User: A tyrosine on a strand, the only one in the site, marks a patch on a thioredoxin from Marinifilaceae. What does a nanobody need to bind there?

Target: MKRPAILLLLSLIIGNISAQNQTKEDSRIKMNILYGQITLDAFDMDICSPWYTPEHDSYLPDTTILKELREQNLTDISILLIIGSWCHDSHREVPRFIKILEEINFPFDQLNMNALDSGKSSPDFDAKANKVTNVPTAVIYRNSKEIGRIIESPKKTLEKDLLLIISKN

Starting nanobody: EVQLVESGGGLVQPGGSLTLSCAASGSTFSRYAFAWYRQAPGKKRELVAGIHPRGDTSYMDSVKGRFTISRDNAKNSVYLQMNSLRAEDTAVYYCAASAVSPLTPQYWGQGTLVTVSS

Computed backbone of the complex, before any changes:
């Protein structure tokens, strides 16, 4: 009897179940980075908290826009957020975006996040298939159909761009 | 959190059929998109078929007309019916779930091996 099932199970456990909030040393930039699927807990890690916490705490979203966002039906909205923990634009926009989502009581079980290396690859997210070429990118869905994107930086503000996307669709 | 368990893999001759099942637990099944991915030895994992919460489906070109993805919200289950199997369909098949789309998996099953050979 071959033991391929045991080897497959070990590979699946290592690669699939334990893959959240992983880091690697990025050989191009010689830095430890987030790599693959992440949760909000990743932003408390030492490689993130120095850029995340100050920006998150200091950003003041437009309260009128936040009130309008809270009035939207968010139950069928889901968000894909692709980041680079090495990327200056991600250091600015990601903490701000998460703060907006917190302030509007966005259901975080409807947020999916992934971190790319400096070559824009991930072990468990196909950036090319999802047409993601820049970080950060927020992709907004209603009922699993894409209704808009915020790429790198907003056209106005993150909260205004998000409101426009959600309210028109 | 969603937990996914696949079953139904095995050895089958070319031209044969198999049905894969994926039992989901832990969260509201009806809100998630699901997908079947596969990975052959030495190849990257690839999307085979996807199904949205409202039932819209998509397929990779090489399986269209042969494979059918479906969901049963009452049983919290996703299925892949595979007909007219070919040697190149040999792979480990994974069930995946996403709050967003079949292209953006968040949760994965352990995989089930499908071997198509004479």
């Amino acid at each position: 009897m071959k033991r391929p099932a045991i080897l497959l199970l070990l590979s699946l456990i290592i690669g699939n179940i334990s893959a959240q909030n992983q880091t690697k040393e990025d050989s191009r930039i010689k830095m430890n980075i987030l790599y693959g699927q992440i949760t909000l807990d990743a932003f408390d890690m030492d490689i993130c908290s120095p850029w995340y916490t100050p920006e998150h705490d200091s950003y003041l979203p437009d309260t009128t826009i936040l009130k309008e966002l809270r009035e939207q039906n968010l139950t069928d909205i889901s968000i894909l957020l692709i980041i680079g923990s090495w990327c200056h634009d991600s250091h600015r926009e990601v903490p701000r975006f998460i703060k907006i989502l917190e302030e509007i009581n966005f259901p975080f079980d409807q947020l999916n996040m992934n971190a790319l290396d400096s070559g824009k690859s991930s072990p468990d997210f196909d950036a090319k298939a999802n047409k993601v070429t820049n970080v950060p990118t927020a992709v907004i869905y209603r009922n699993s159909k894409e209704i808009g994107r915020i790429i790198e930086s907003p056209k106005k503000t993150l909260e205004k761009d998000l409101l426009l996307i959600i309210s028109k669709n | 959190e969603v937990q996914l368990v696949e079953s139904g893999g095995g050895l089958v001759q070319p031209g044969g059929s198999l049905t894969l099942s994926c039992a989901a637990s832990g969260s509201t099944f009806s809100r998630y998109a699901f997908a079947w991915y596969r990975q052959a030895p030495g190849k990257k994992r690839e999307l085979v078929a996807g199904i949205h919460p409202r039932g819209d489906t998509s397929y990779m070109d090489s399986v269209k007309g042969r494979f059918t993805i479906s969901r049963d919200n009452a049983k919290n289950s996703v299925y892949l019916q595979m007909n007219s199997l070919r040697a190149e369909d040999t792979a480990v098949y994974y069930c995946a779930a996403s709050a967003v789309s079949p292209l953006t998996p968040q949760y994965w099953g352990q995989g089930t091996l499908v071997t198509v050979s004479s």

Model: All the structures and binding outcomes here are computed, and none is measured. Numbering runs sequentially along each chain, without an antibody scheme. Every mutation is in the nanobody, and each mutant is compared with the working design, the best so far.

User: What does A99I do in CDR3?

Model: Predicted binding is far stronger, and this mutant becomes the working design. The starting nanobody has no reliable placement, whereas I99 makes a backbone hydrogen bond to target S78 and rests against target S78 and Q110. The larger, branched side chain probably helps seat the loop.

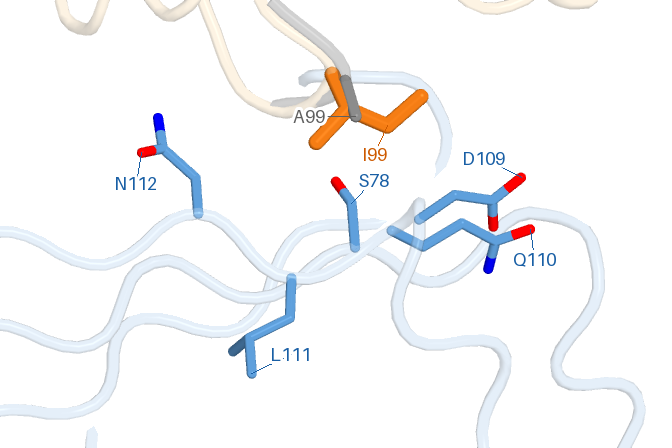
A99I with target S78, Q110 and N112, showing the old side chain in gray, the new in orange and target residues in blue. Here and below, any dashes link polar atoms that lie close in one sampled model; the text goes by what most predictions agree on, which may be fewer bonds.

User: And R54Y, in CDR2?

Model: Predicted binding is about the same, so R54 stays. Arginine grazes target N143, while tyrosine lies against both N143 and K145. Binder D56 loses its salt bridge to that lysine, so gain and loss may cancel.

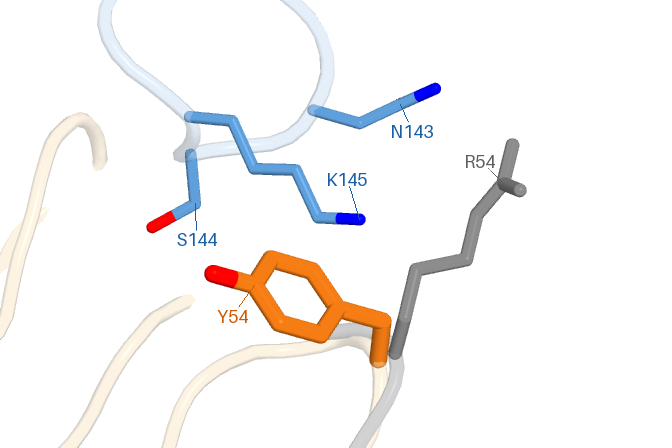
R54Y beside target N143, S144 and K145.

User: How does P53L + V100A + S101T fare?

Model: It is predicted to bind far more weakly and is dropped. In the working design, P53 meets target S144, V100 nestles against target S78, I79, N112 and Y141, and S101 makes only glancing contacts. The mutant cannot be placed reliably. Shrinking V100 may remove useful packing, but no mutation is isolated.

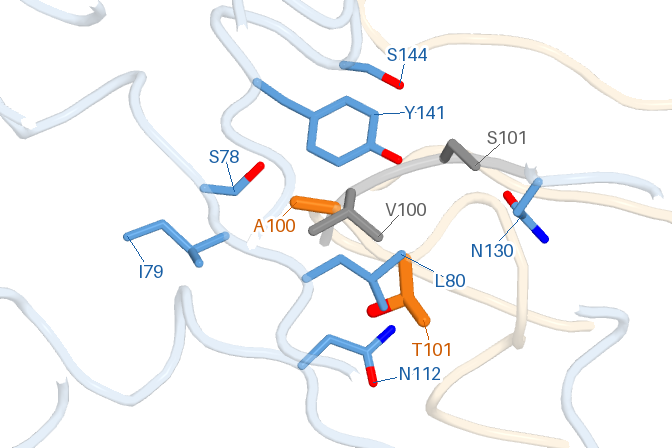
V100A + S101T laid onto the earlier pose, near target S78, I79 and Y141.

User: What about R31Y + S98N + V100Y?

Model: Predicted binding is much weaker, so none is kept. R31, in CDR1, had hydrogen bonds to target Q110 and the T75 backbone, and S98 brushed target N112. Tyrosine may be too bulky for the space V100 fills, though without a dependable pose the cause stays open.

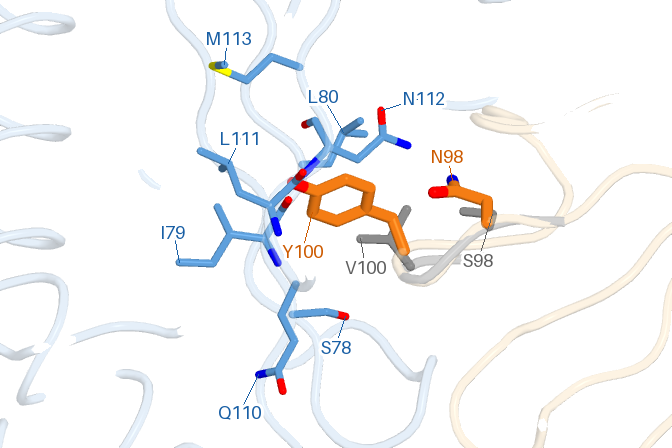
V100Y + S98N laid onto the earlier pose, near target S78, L80 and N112.

User: Does R54H change anything?

Model: The prediction hardly moves, and R54 remains. Histidine, like arginine, only skims target N143. Binder H52 loses its packing with target S144, and D56 its salt bridge with target K145, suggesting that neither contact is essential here.

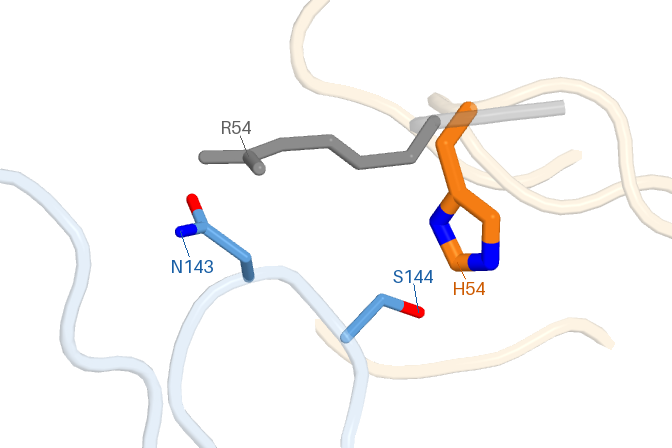
R54H beside target N143 and S144.

User: And R54H + S98N + L103N?

Model: This gives far weaker predicted binding and is set aside. L103 had a backbone hydrogen bond to target N130, and the mutant finds no trustworthy pose. Since R54H alone is neutral, suspicion falls on the two asparagines or on the combination.

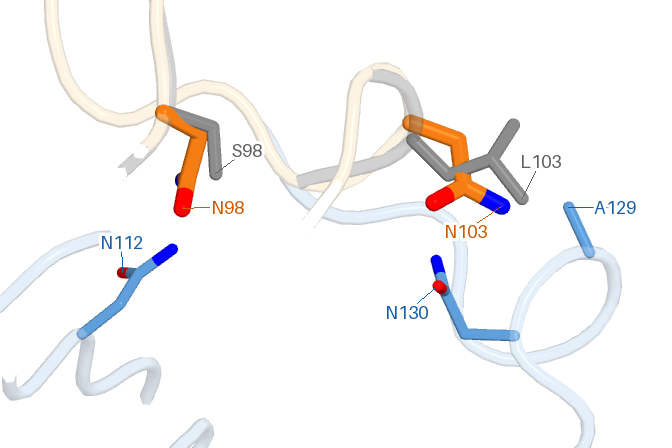
L103N + S98N laid onto the earlier pose, near target N112, A129 and N130.

User: What happens with T104V, in CDR3?

Model: Predicted binding becomes far stronger, making this the working design. Both residues sit against target L80 and F125, but valine replaces threonine's hydroxyl with a methyl, which probably suits those nonpolar neighbours better. Binder P53 also gains contact with target N143. The improvement comes despite lost backbone hydrogen bonds from position 104 to target N112 and from V100 to target S144.

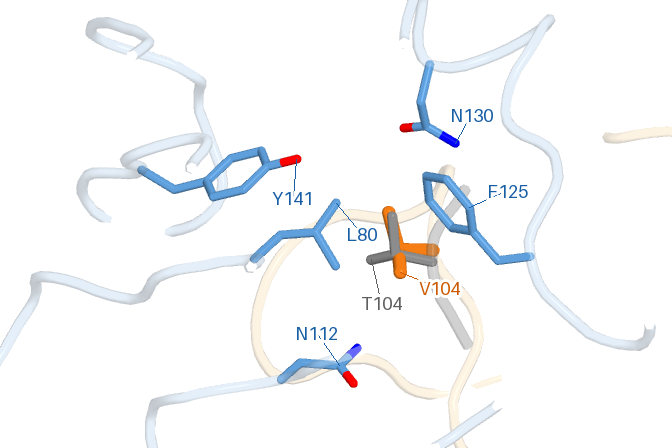
T104V with target L80, N112 and F125.

User: What does P53T + R54D + L103M do?

Model: Predicted binding is stronger, and all three join the working design. Where proline leaned on target N143 and S144, T53 forms hydrogen bonds with them. D54 keeps contact with target N143 and adds a salt bridge to K145, a lysine that arginine would tend to repel. M103 retains the backbone bond to target N130. The new polar contacts are a plausible cause, but credit cannot be divided.

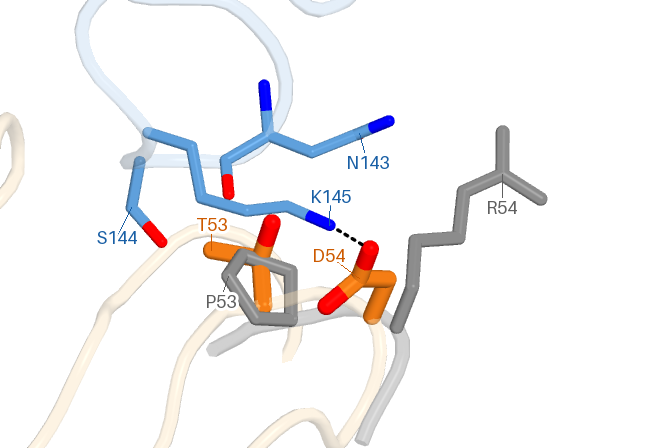
P53T + R54D beside target N143, S144 and K145.

User: How about V100Q?

Model: Predicted binding weakens, so valine stays. Valine fits against target S78, I79, L80 and Y141. Glutamine keeps those neighbours and adds hydrogen bonds to target S78, N112 and the I79 backbone, but these may not repay the cost of stripping water from its amide. Binder D54 and Q106 also lose packing with target N143 and N112, respectively.

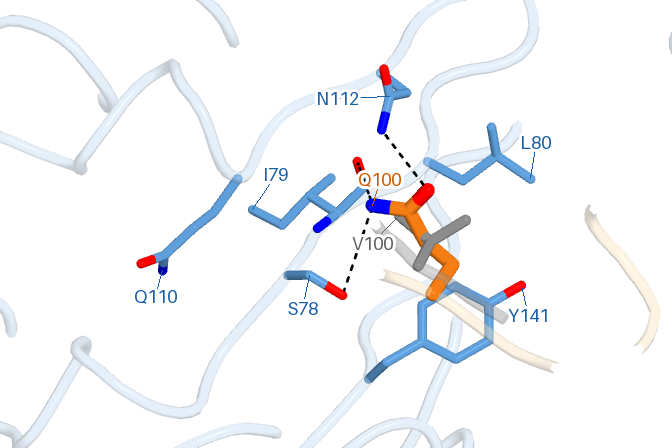
V100Q among target S78, I79, L80, N112 and Y141.

User: And H52N, in CDR2?

Model: There is no real change in predicted binding, and H52 is retained. Histidine makes two hydrogen bonds to target S144 and touches K145, while asparagine merely rests against S144. Binder T53 also loses its bond to the target N143 backbone. Those bonds appear dispensable.

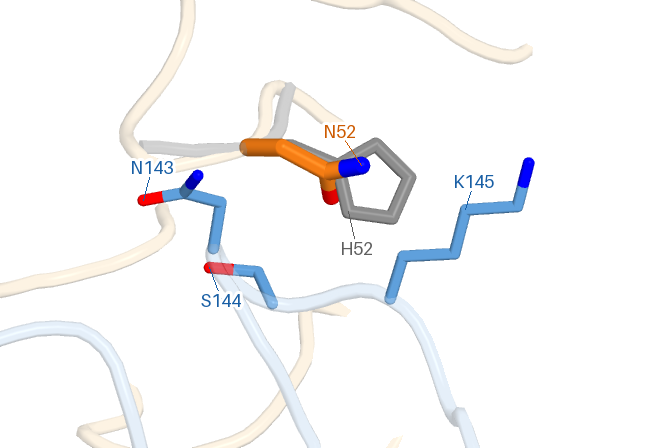
H52N beside target N143, S144 and K145.

User: What comes of D54Y + V100I + Q106N?

Model: Far weaker binding is predicted, and the mutant is discarded. It has no settled pose. Tyrosine removes the charge that paired with target K145, isoleucine enlarges the side chain beside target Y141, and asparagine shortens the one reaching target N112. Any of these could contribute.

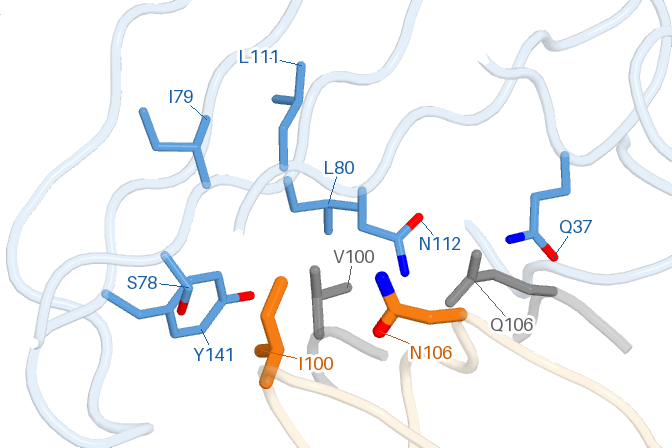
V100I + Q106N with target I79, L80, N112 and Y141.

User: What about A33F, in CDR1?

Model: Predicted binding is much weaker, so alanine stays. A33 just reaches target S144, and with phenylalanine the complex has no reliable arrangement. There is probably no room for a ring, either against the target or among the nanobody's own loops.

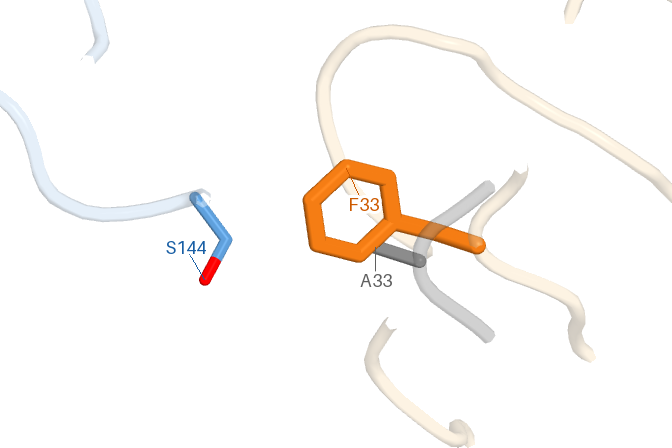
A33F beside target S144.

User: How does H52Y + D54N + I99N compare?

Model: It is weaker in predicted binding and is not carried forward. Y52 still touches target S144 but loses the hydrogen bonds, and N54 gives up the salt bridge to target K145. N99 keeps the backbone bond to target S78 and trades packing on Q110 for hydrogen bonds to target D109, L111 and N112. The added bonds evidently do not offset the combined losses.

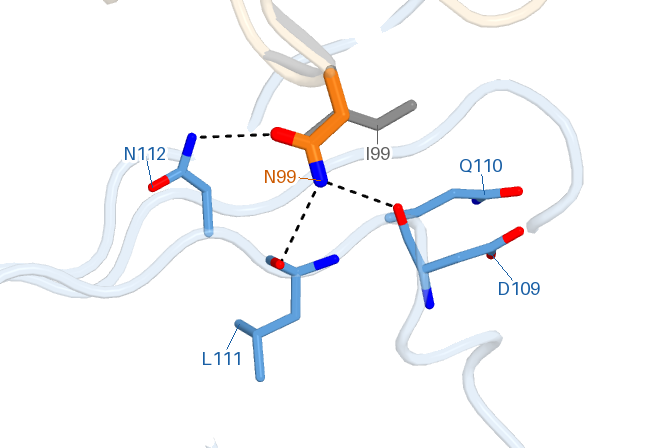
I99N with target D109, Q110, L111 and N112.

User: And H52N + S101A + M103L?

Model: Binding is predicted to be far weaker, leaving the working design as it is. The pose shifts, and these positions lose their steady contacts, including those with target S144, Y141 and N130. H52N alone is tolerated and earlier working designs carry L103, so S101A is a suspect, though the combination could be responsible.

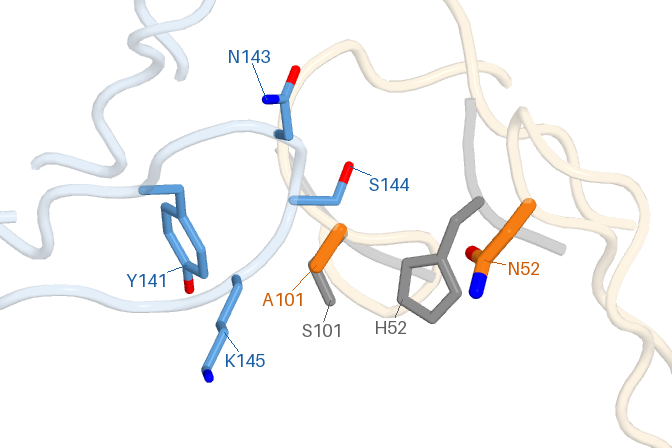
H52N + S101A with target Y141, S144 and K145.

User: What does H52N + V100F + Q106K give?

Model: Much weaker predicted binding, so it is rejected. N52 only grazes target S144. F100 loses target L80 while picking up Q110 and N112, and K106 leaves target N112 for a hydrogen bond to the D109 backbone. The ring may fit less well than valine, but its effect is not isolated.

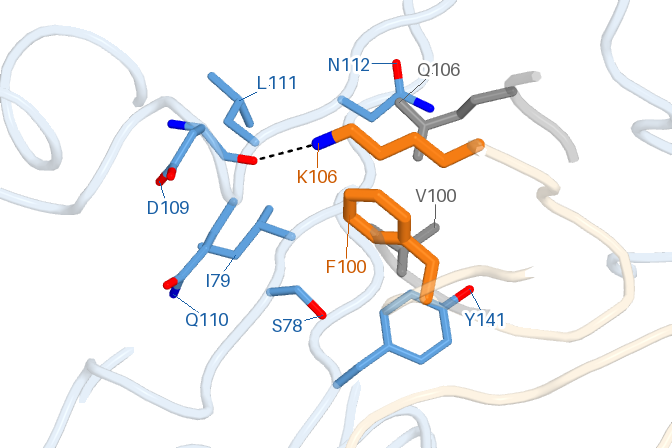
V100F + Q106K with target D109, Q110, N112 and Y141.

User: What about F34M, in CDR1?

Model: Predicted binding is essentially unchanged, and F34 stays. Neither side chain makes lasting contact with the target, which fits the lack of effect.

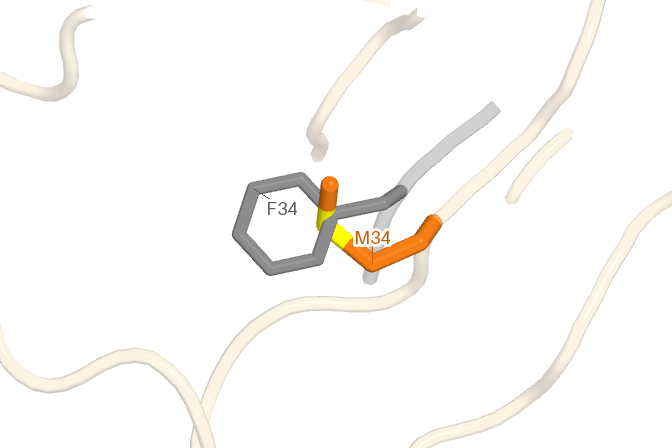
F34M, with no target residue close enough to be drawn.

User: Which design ranks highest overall?

Model: The one carrying P53T + R54D + A99I + L103M + T104V. Its predicted binding is far stronger than the starting nanobody's, and its interface is modelled with confidence.

Sequence: EVQLVESGGGLVQPGGSLTLSCAASGSTFSRYAFAWYRQAPGKKRELVAGIHTDGDTSYMDSVKGRFTISRDNAKNSVYLQMNSLRAEDTAVYYCAASIVSPMVPQYWGQGTLVTVSS

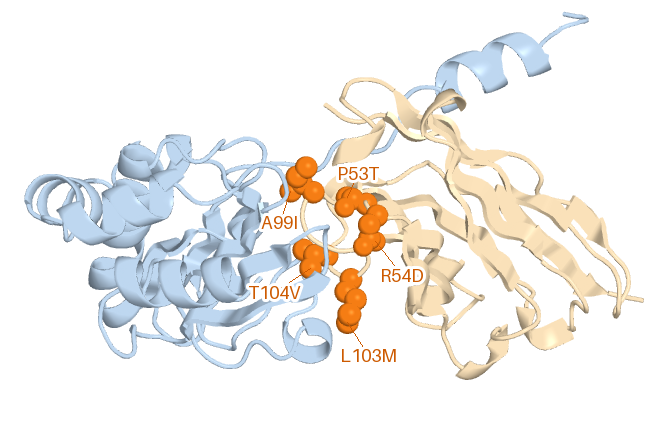
The whole final complex, with the target pale blue, the nanobody pale orange and side chains that differ from the start as orange spheres.

User: So what does this target want from a binder?

Model: The predictions favor branched, nonpolar side chains in CDR3: I99 against target Q110, V100 against target S78, I79, L80 and Y141, and V104 against target L80 and F125. Single mutations support all three. Binder S101, M103 and Q106 add contacts with target Y141, N130 and N112, but change only in combinations.

In CDR2, they favor polar and acidic partners for target N143 through K145, namely T53 and D54, although this evidence also comes from grouped mutations. Binder position 52 accepts asparagine, and position 34 accepts methionine.

They disfavor a bulky ring at binder position 33, glutamine at 100 and threonine at 104, and every mutant that replaces V100 ranks lower. On this surface, a close nonpolar fit in CDR3 appears to matter more than extra hydrogen bonds.